Target: MPATTPVSGFSSDYLTIDYRPDLHLLTLRWLRDVTFSELQAGFQAAHAAARTAGATRWLIDVRRRLEMDAVPSTWVANQLLPVVAAELPGTLQVAYLLAPARHEAIQTVPNLKNAVLQAQAPSQPYRLQVFIDEGEAVRWACSL

This target is a STAS/SEC14 domain-containing protein from Hymenobacter.

Starting binder: NPGPRLTAEELAEVRALFAALMGEVTLADVRRIVELYEKARRAKDEMEVFNLSAAMELMAEKVKDDPEKRRILEEALQ

Structure prediction before any mutation:
Amino acid sequence: MPATTPVSGFSSDYLTIDYRPDLHLLTLRWLRDVTFSELQAGFQAAHAAARTAGATRWLIDVRRRLEMDAVPSTWVANQLLPVVAAELPGTLQVAYLLAPARHEAIQTVPNLKNAVLQAQAPSQPYRLQVFIDEGEAVRWACSL
Amino acid sequence: NPGPRLTAEELAEVRALFAALMGEVTLADVRRIVELYEKARRAKDEMEVFNLSAAMELMAEKVKDDPEKRRILEEALQ
């Protein structure tokens, strides 16, 4: 696998951010569970990278996150992603890559289900979908 | 009978309250989000109740060293 390329000076043990210019795809890989402060810092770095690159296609890999707490994701859905969408030309498409257990949990655990539903609401200025297969997630993120 | 749902202007306030999580959460922010949460509960608007309760939990952690702000949020979430 290629070495991590620094993006806007961000370096951490909990998140890698990579950009593929041939696909215009920004990839966030969360390497462990994080605090809300770490979540904010990581997403703010991704925002800066997307602004610099003009990246409207995001892959967010959360397969290594074990905690299933929907509360921090409401900030991502309702503050971070709308701000990113407003600053970029075109449609921001965000593909979340989930472990199978989390994919099942979003169908059955009310707070997790509600978090996904609010992020997928037609009123959001971005489009978000969930996947368990990375190839499908990349194809969808790049379909516009 | 359910009460009225949040208006478009009130939903814009909710977005601003999420933005406050990036800086200082003021006492006015805390009081306002509780008002909106209680209105959403009266409306039986399950999605906004979830949304606002999540924002209040994030605020409560951020202001955990401010007893008045923390108390207001925790009591409303009971």
């Amino acid at each position: 696998m290629p070495a991590t390329t620094p993006v806007s000076g961000f370096s951490s043990d909990y998140l890698t951010i990579d950009y593929r210019p041939d696909l215009h795809l920004l990839t966030l890989r969360w390497l462990r569970d994080v605090t809300f402060s770490e979540l904010q810092a990581g997403f703010q770095a991704a925002h800066a990278a997307a602004r610099t690159a003009g990246a409207t296609r995001w892959l967010i890999d959360v397969r290594r996150r074990l905690e299933m707490d929907a509360v921090p994701s409401t900030w991502v859905a309702n503050q971070l992603l709308p701000v990113v969408a407003a600053e970029l030309p075109g449609t921001l498409q965000v593909a979340y890559l989930l472990a199978p257990a989390r994919h099942e949990a979003i169908q059955t655990v009310p707070n997790l289900k509600n978090a996904v539903l609010q992020a997928q609401a037609p009123s959001q200025p971005y489009r978000l979908q969930v996947f368990i297969d990375e190839g499908e997630a990349v194809r969808w993120a790049c379909s516009l | 009978n359910p009460g009225p749902r949040l208006t478009a202007e009130e939903l814009a306030e909710v977005r601003a309250l999420f933005a406050a999580l990036m800086g200082e959460v003021t006492l006015a922010d805390v009081r306002r989000i509780v008002e909106l949460y209680e209105k959403a509960r009266r409306a039986k608007d399950e999605m906004e109740v979830f949304n606002l309760s999540a924002a209040m939990e994030l605020m409560a952690e951020k202001v955990k060293d401010d007893p008045e702000k923390r108390r207001i949020l925790e009591e409303a979430l009971q």

Every structure and every effect on binding described here is computed, judged by how a structure prediction model scores the interface, and none has been measured.

### Variant 1: R5P/I33V/E57K

This variant changes Arg5 in the loop before the binder's first helix, Ile33 in its second helix and Glu57 in its third. Computed binding goes up by a large margin over the starting design, so all three changes are carried forward as the current lead. The contacts do not explain the gain. Neither Arg5 nor Ile33 holds a steady contact with the target, and neither do their replacements. Residue 57 rests against the target's Val71 both as Glu and as Lys. Since the changes came together, none can be credited alone.

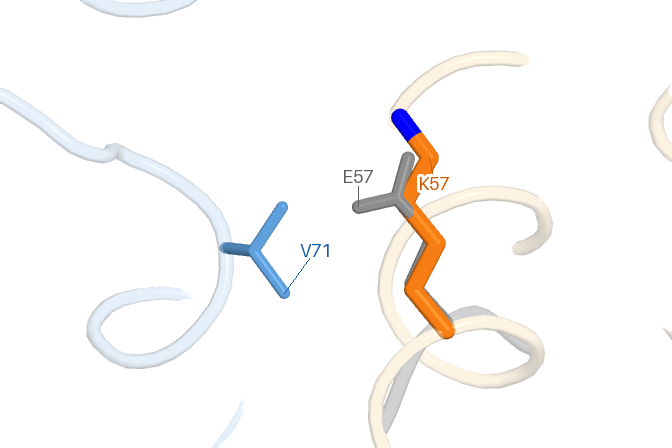
Close-up of E57K beside the target's Val71, with the old side chain in gray, the new one in orange and the target in blue. Here and below, any dashes link polar atoms that lie close in one sampled model; the discussion ignores those that don't recur across predictions.

### Variant 2: L58Y

Leu58, near the end of the binder's third helix, becomes Tyr. The change is predicted to impair binding severely, and the current lead stays. In the lead, Leu58 sits against the target's Phe36, Val71 and Pro72, a greasy patch that suits a compact hydrophobic side chain. With Tyr, the model no longer places the binder reliably, so no new contacts can be read. A likely reason is that the larger, partly polar Tyr fits poorly in the space Leu fills.

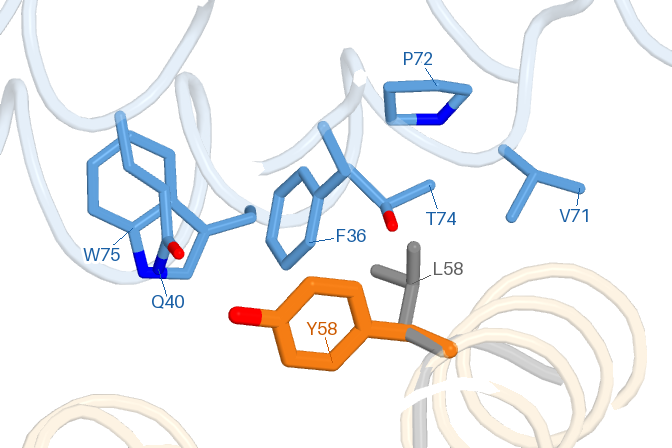
Close-up of L58Y, laid onto the earlier pose, near the target's Phe36, Val71 and Pro72.

### Variant 3: M22T

Met22, in the binder's first helix, becomes Thr. Computed binding goes down steeply, and the lead is unchanged. Met22 is long and flexible, and it lies against the target's Gln44, Trp75 and Gln79. Thr is shorter and more polar, so it probably gives up much of the hydrophobic contact with Trp75. The model offers no dependable pose to show what replaces it.

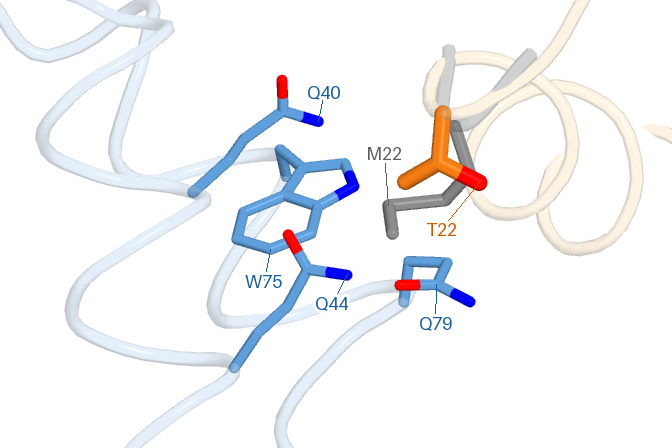
Close-up of M22T, laid onto the earlier pose, near the target's Gln44, Trp75 and Gln79.

### Variant 4: F18H/F50L/K57E

Three positions change: Phe18 in the first helix, and Phe50 and Lys57 in the third, where K57E restores the starting residue. Together they are predicted to weaken binding greatly, and the lead stays. Phe18 covers the target's Thr74, Trp75, Asn78 and Gln79, while Phe50 fills a site formed by Ala70, Thr74, Asn111, Asn114 and Ala115. Both lose their phenyl ring here, which may cost hydrophobic contact. The binder's placement becomes uncertain, and the variant cannot say which change matters most.

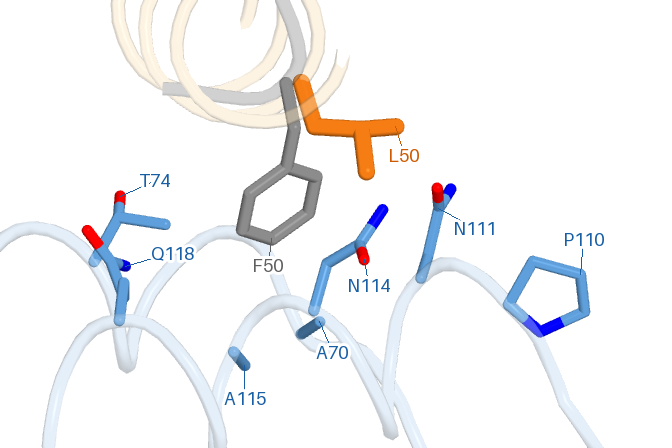
Close-up of F50L, laid onto the earlier pose, near the target's Ala70, Thr74, Asn111 and Asn114.

### Variant 5: M22N/F50M/L58Y

Met22 becomes Asn, Phe50 becomes Met and Leu58 becomes Tyr. Computed binding falls far below the lead, which is kept. All three residues touch the target in the lead: Met22 at Gln44, Trp75 and Gln79, Phe50 around Asn111 and Asn114, and Leu58 at Phe36, Val71 and Pro72. L58Y alone already brings a large predicted loss, so it could account for this one. What M22N and F50M add is unknown, as the model finds no trustworthy pose.

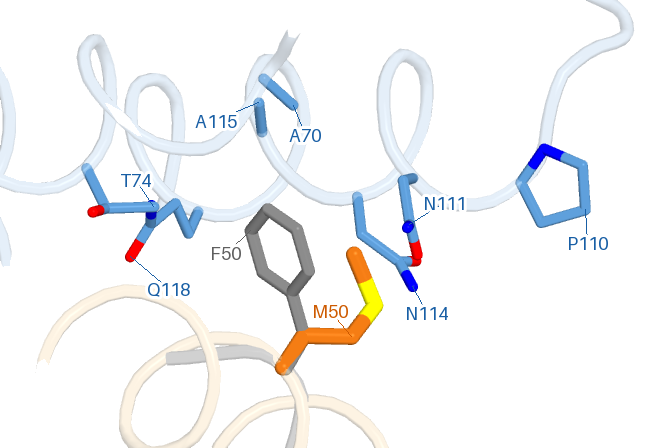
Close-up of F50M, laid onto the earlier pose, near the target's Ala70, Thr74, Asn111 and Asn114.

### Variant 6: M22E/A54S/E61D

Here Met22 becomes Glu, Ala54 becomes Ser and Glu61 becomes Asp. The set is predicted to impair binding badly, so the lead remains. Glu61 has no steady contact with the target to lose. Ala54, in the third helix, nestles against the target's Val71 and Thr74, and Met22 against Trp75 and its neighbours. A likely contributor is M22E, which puts a negative charge where a hydrophobic chain had been, but the changes are not separated and the new pose is unreliable.

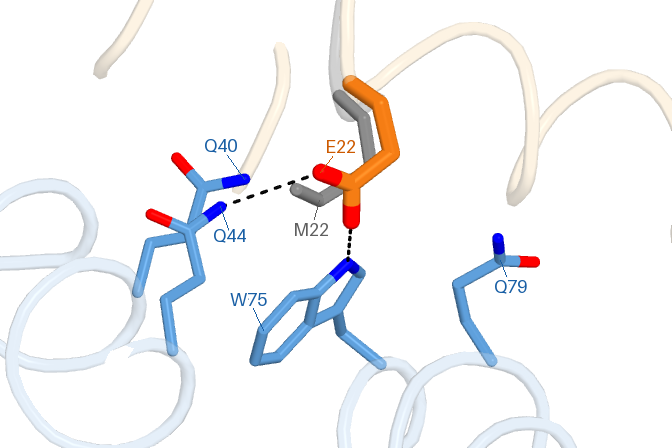
Close-up of M22E near the target's Gln40, Gln44, Trp75 and Gln79.

### Variant 7: F18S/F50T/A54W

Phe18 becomes Ser, Phe50 becomes Thr and Ala54 becomes Trp. Computed binding drops by a wide margin, and the lead is not replaced. Two aromatic side chains that cover much of the target surface give way to small polar ones, while the small Ala54, close to the target's Val71 and Thr74, becomes the bulkiest residue of all. Lost hydrophobic contact and crowding are both plausible causes. With no settled pose, the two cannot be told apart.

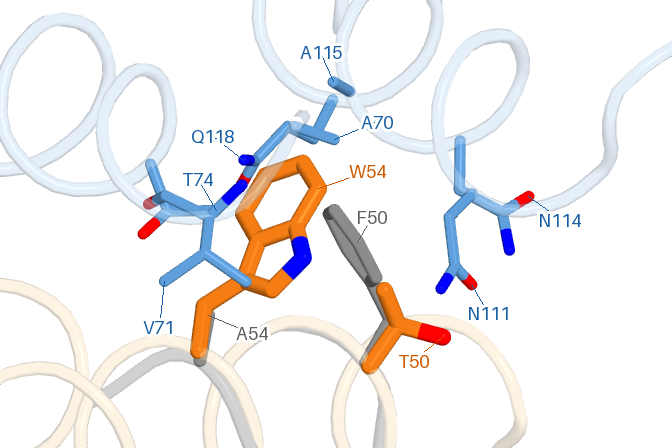
Close-up of F50T and A54W, laid onto the earlier pose, near the target's Ala70, Val71, Thr74 and Asn114.

### Variant 8: F50I

Phe50 alone becomes Ile. This single change is predicted to impair binding strongly, leaving the lead in place. Phe50 reaches five target residues, Ala70, Thr74, Asn111, Asn114 and Ala115, whereas Ile50 keeps only Asn114. Contacts also disappear elsewhere: the binder's Leu21 loses Trp75, Met22 loses Gln44 and Leu58 loses Pro72. Ile is hydrophobic too, so the smaller size and missing ring are the likelier problem.

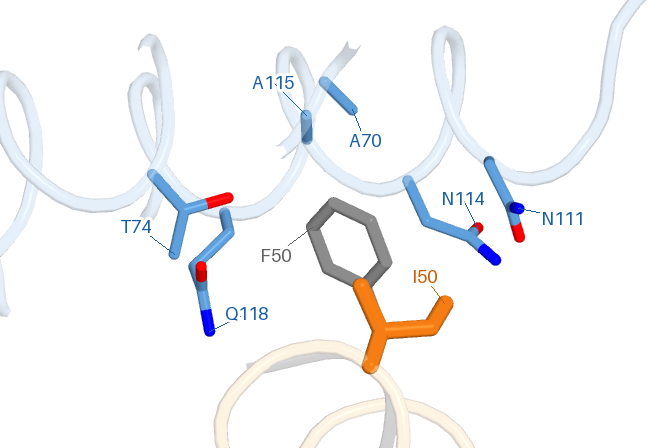
Close-up of F50I near the target's Ala70, Thr74, Asn111, Asn114 and Ala115.

### Variant 9: A54M

Ala54 alone becomes Met. Computed binding goes down sharply, and the lead stands. Ala54 faces the target's Val71 and Thr74 from the third helix, between the larger Phe50 and Leu58 along the chain. Met is hydrophobic, so polarity is not the obstacle. Its extra length probably needs room that the close approach of helix and target does not leave. The model cannot place this variant with confidence.

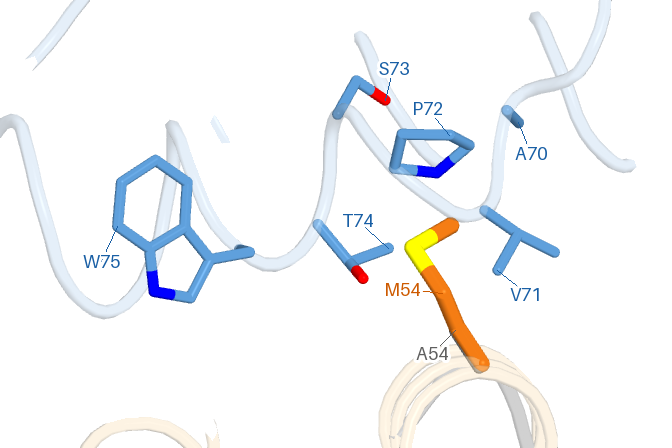
Close-up of A54M, laid onto the earlier pose, near the target's Val71, Thr74 and Trp75.

### Variant 10: L58I

Leu58 becomes Ile, a side chain of the same size and similar hydrophobicity. Even so, a large loss of binding is predicted, and the lead is retained. Leu58 meets the target's Phe36, Val71 and Pro72, and those contacts can no longer be read reliably once Ile is in place. Because Leu and Ile differ mainly in where they branch, shape seems to matter here as well as greasiness.

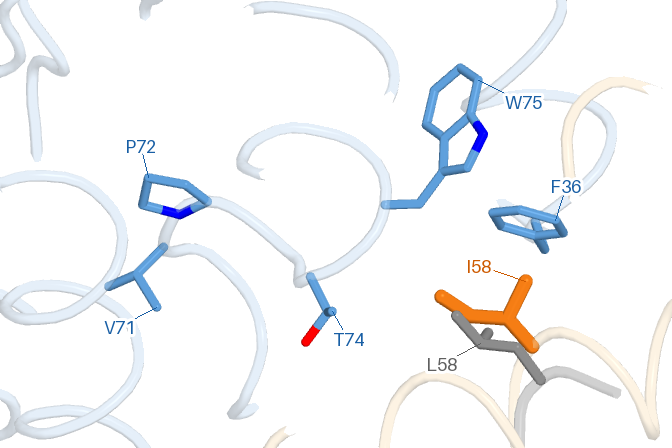
Close-up of L58I near the target's Phe36, Val71 and Pro72.

### Variant 11: F18H

Phe18 becomes His, this time by itself. The change is predicted to weaken binding greatly, and the lead stays as it was. Phe18 lies across the target's Thr74, Trp75, Asn78 and Gln79. His is also a ring, but a smaller and more polar one, so it probably makes a poorer partner for Trp75. The result shows that F18H is enough by itself to bring a large predicted loss, as in the earlier triple variant containing it.

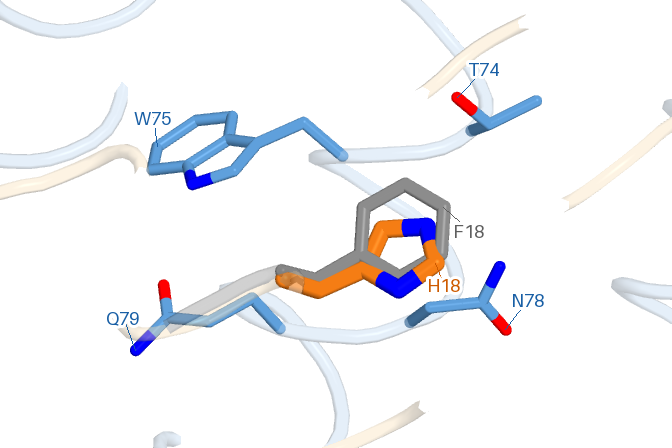
Close-up of F18H, laid onto the earlier pose, near the target's Thr74, Trp75, Asn78 and Gln79.

### Variant 12: N51S

Asn51, in the third helix, becomes Ser. Computed binding stays about the same, and the lead is not replaced. Asn51 hydrogen-bonds to the target's Asn78 and Gln118; the shorter Ser51 keeps only the bond to Gln118. Losing the Asn78 bond at so little predicted cost suggests that it contributes little.

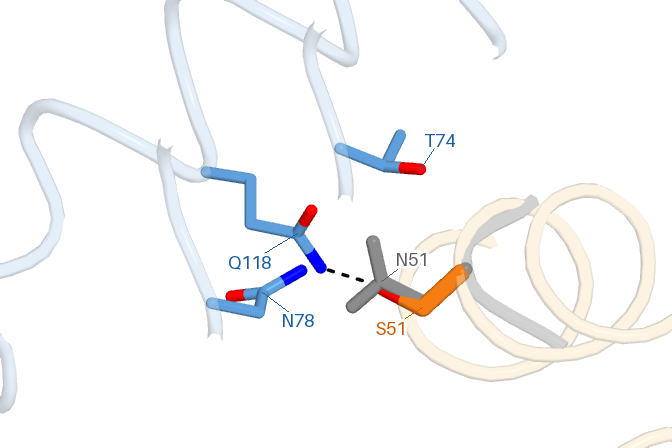
Close-up of N51S near the target's Thr74, Asn78 and Gln118.

### Variant 13: L21Y/F50N/K57G

Leu21 in the first helix becomes Tyr, Phe50 becomes Asn and Lys57 becomes Gly. Predicted binding is much weaker, so the lead is kept. Leu21 touches the target's Phe36 and Trp75, Phe50 its broad site around Asn111 and Asn114, and Lys57 the side of Val71. F50N swaps a large hydrophobic ring for a small polar group, a likely contributor. The shares of L21Y and K57G stay open, since the pose is not dependable.

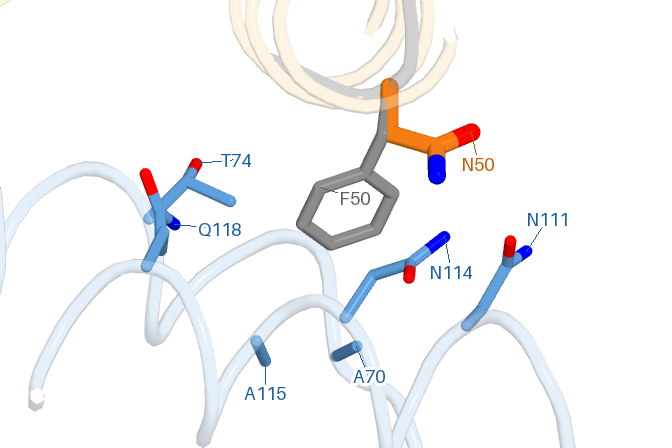
Close-up of F50N, laid onto the earlier pose, near the target's Ala70, Thr74, Asn111 and Asn114.

### Variant 14: N51V

Asn51 becomes Val. Computed binding rises by a large margin, and N51V joins the earlier three changes in a new current lead. Both hydrogen bonds, to the target's Asn78 and Gln118, are gone; Val51 instead rests against Gln118. Met22 also loses its contact with Gln44. A possible reason is that Val, unlike Asn or Ser, has no polar group that must be satisfied when the surfaces close together.

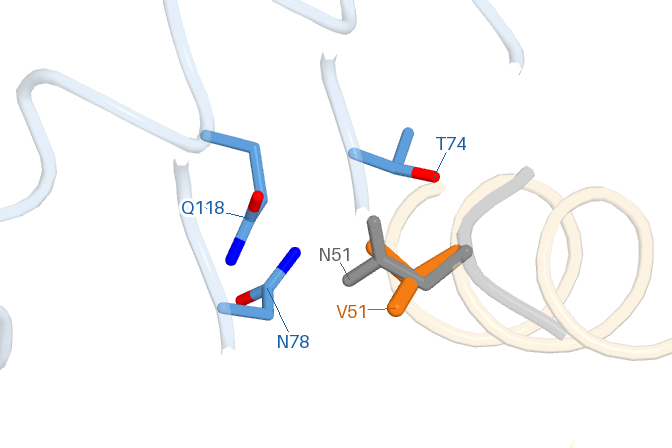
Close-up of N51V near the target's Thr74, Asn78 and Gln118.

### Variant 15: R15E

Arg15, in the first helix, becomes Glu, reversing its charge. The change is predicted to impair binding severely, and the lead holds. Arg15 lies against the target's Pro82 and hydrogen-bonds to Gln124. In the variant the whole binder is placed differently, and Glu15 now sits by Phe36. The shorter, negatively charged Glu may be unable to replace Arg's contacts, though the shifted pose makes a residue-by-residue explanation uncertain.

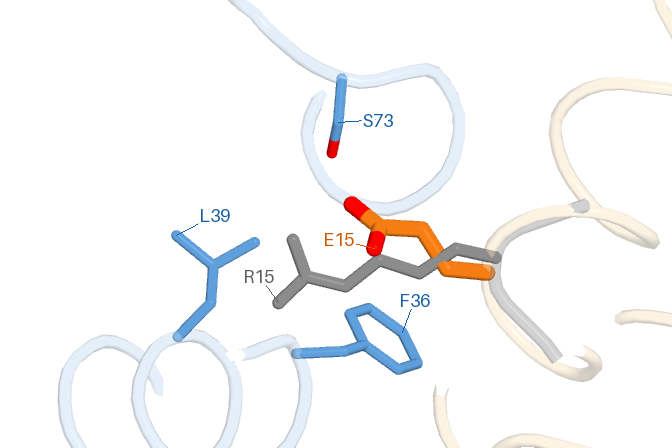
Close-up of R15E, with the old binder laid onto the new pose, near the target's Phe36, Leu39 and Ser73.

### Variant 16: M22A/M47Q/F50Y

Met22 becomes Ala, Met47 becomes Gln and Phe50 becomes Tyr. Computed binding goes down heavily, and the lead is unchanged. Met22 now touches the target's Trp75 and Gln79, while Met47, at the start of the third helix's contacts, lies on Asn114 and Gln118. M22A and M47Q both remove hydrophobic surface, and F50Y adds a hydroxyl to a ring in close contact. Any of these could contribute, and the uncertain pose does not separate them.

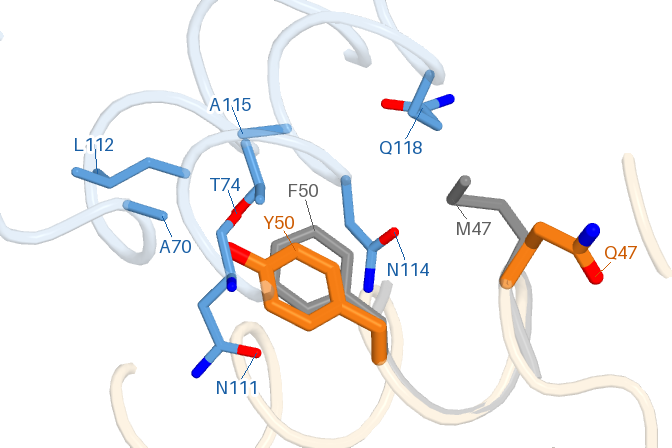
Close-up of F50Y and M47Q, laid onto the earlier pose, near the target's Ala70, Asn111, Asn114 and Gln118.

### Variant 17: F18L/A19L/F50M

Phe18 and Ala19 both become Leu, and Phe50 becomes Met. The combination is predicted to bind far more weakly than the lead. All three replacements are hydrophobic, so greasiness alone does not preserve the interface. Two rings are lost, at Thr74 to Gln79 and around Asn111 and Asn114 of the target, while the small Ala19, beside Gln79, grows. Either effect may matter, but the model gives no firm pose to decide.

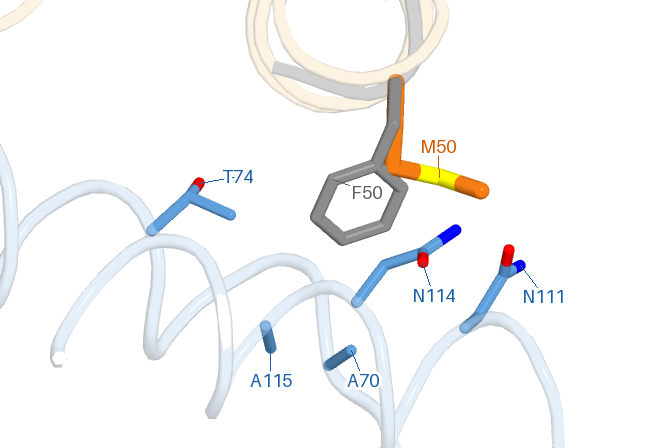
Close-up of F50M, laid onto the earlier pose, near the target's Ala70, Thr74, Asn111, Asn114 and Ala115.

### The best design

The best design overall is the lead set by N51V, which carries R5P/I33V/N51V/E57K and is predicted to bind far better than the starting binder.

Best binder: NPGPPLTAEELAEVRALFAALMGEVTLADVRRVVELYEKARRAKDEMEVFVLSAAMKLMAEKVKDDPEKRRILEEALQ

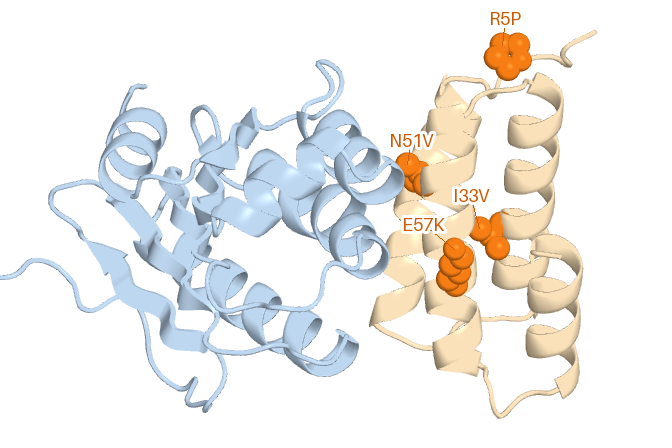
The whole complex, with the target in pale blue, the binder in pale orange and the side chains changed from the start (R5P/I33V/N51V/E57K) as orange spheres.

### What this target wants from a binder

The predictions favor two binder helices, the first and third, laying a mostly hydrophobic face on the target's helices. Phe50 looks central. Ile there is costly by itself, and no variant with Leu, Met, Thr, Asn or Tyr does well, though those came with other changes. Phe18 should also stay: His alone is costly, and Ser and Leu fail only in combinations.

Leu58 suits the patch of Phe36 and Val71, where Tyr and Ile each bring large predicted losses. Position 22 favors a long, uncharged hydrophobic chain such as Met; Thr alone is costly, while Asn, Glu and Ala were tried only in company. Position 54 favors a residue as small as Ala, since Met alone is too much, with Trp and Ser less clearly tested.

Position 51 favors Val over Asn or Ser, a reminder that a hydrogen bond in the model is not always worth keeping. Arg15 is best left positive, near Pro82 and Gln124. Leu21, Ala19 and Met47 are sensible to keep, but their changes were never isolated. The benefit of R5P/I33V/E57K belongs to the set, and its cause remains open.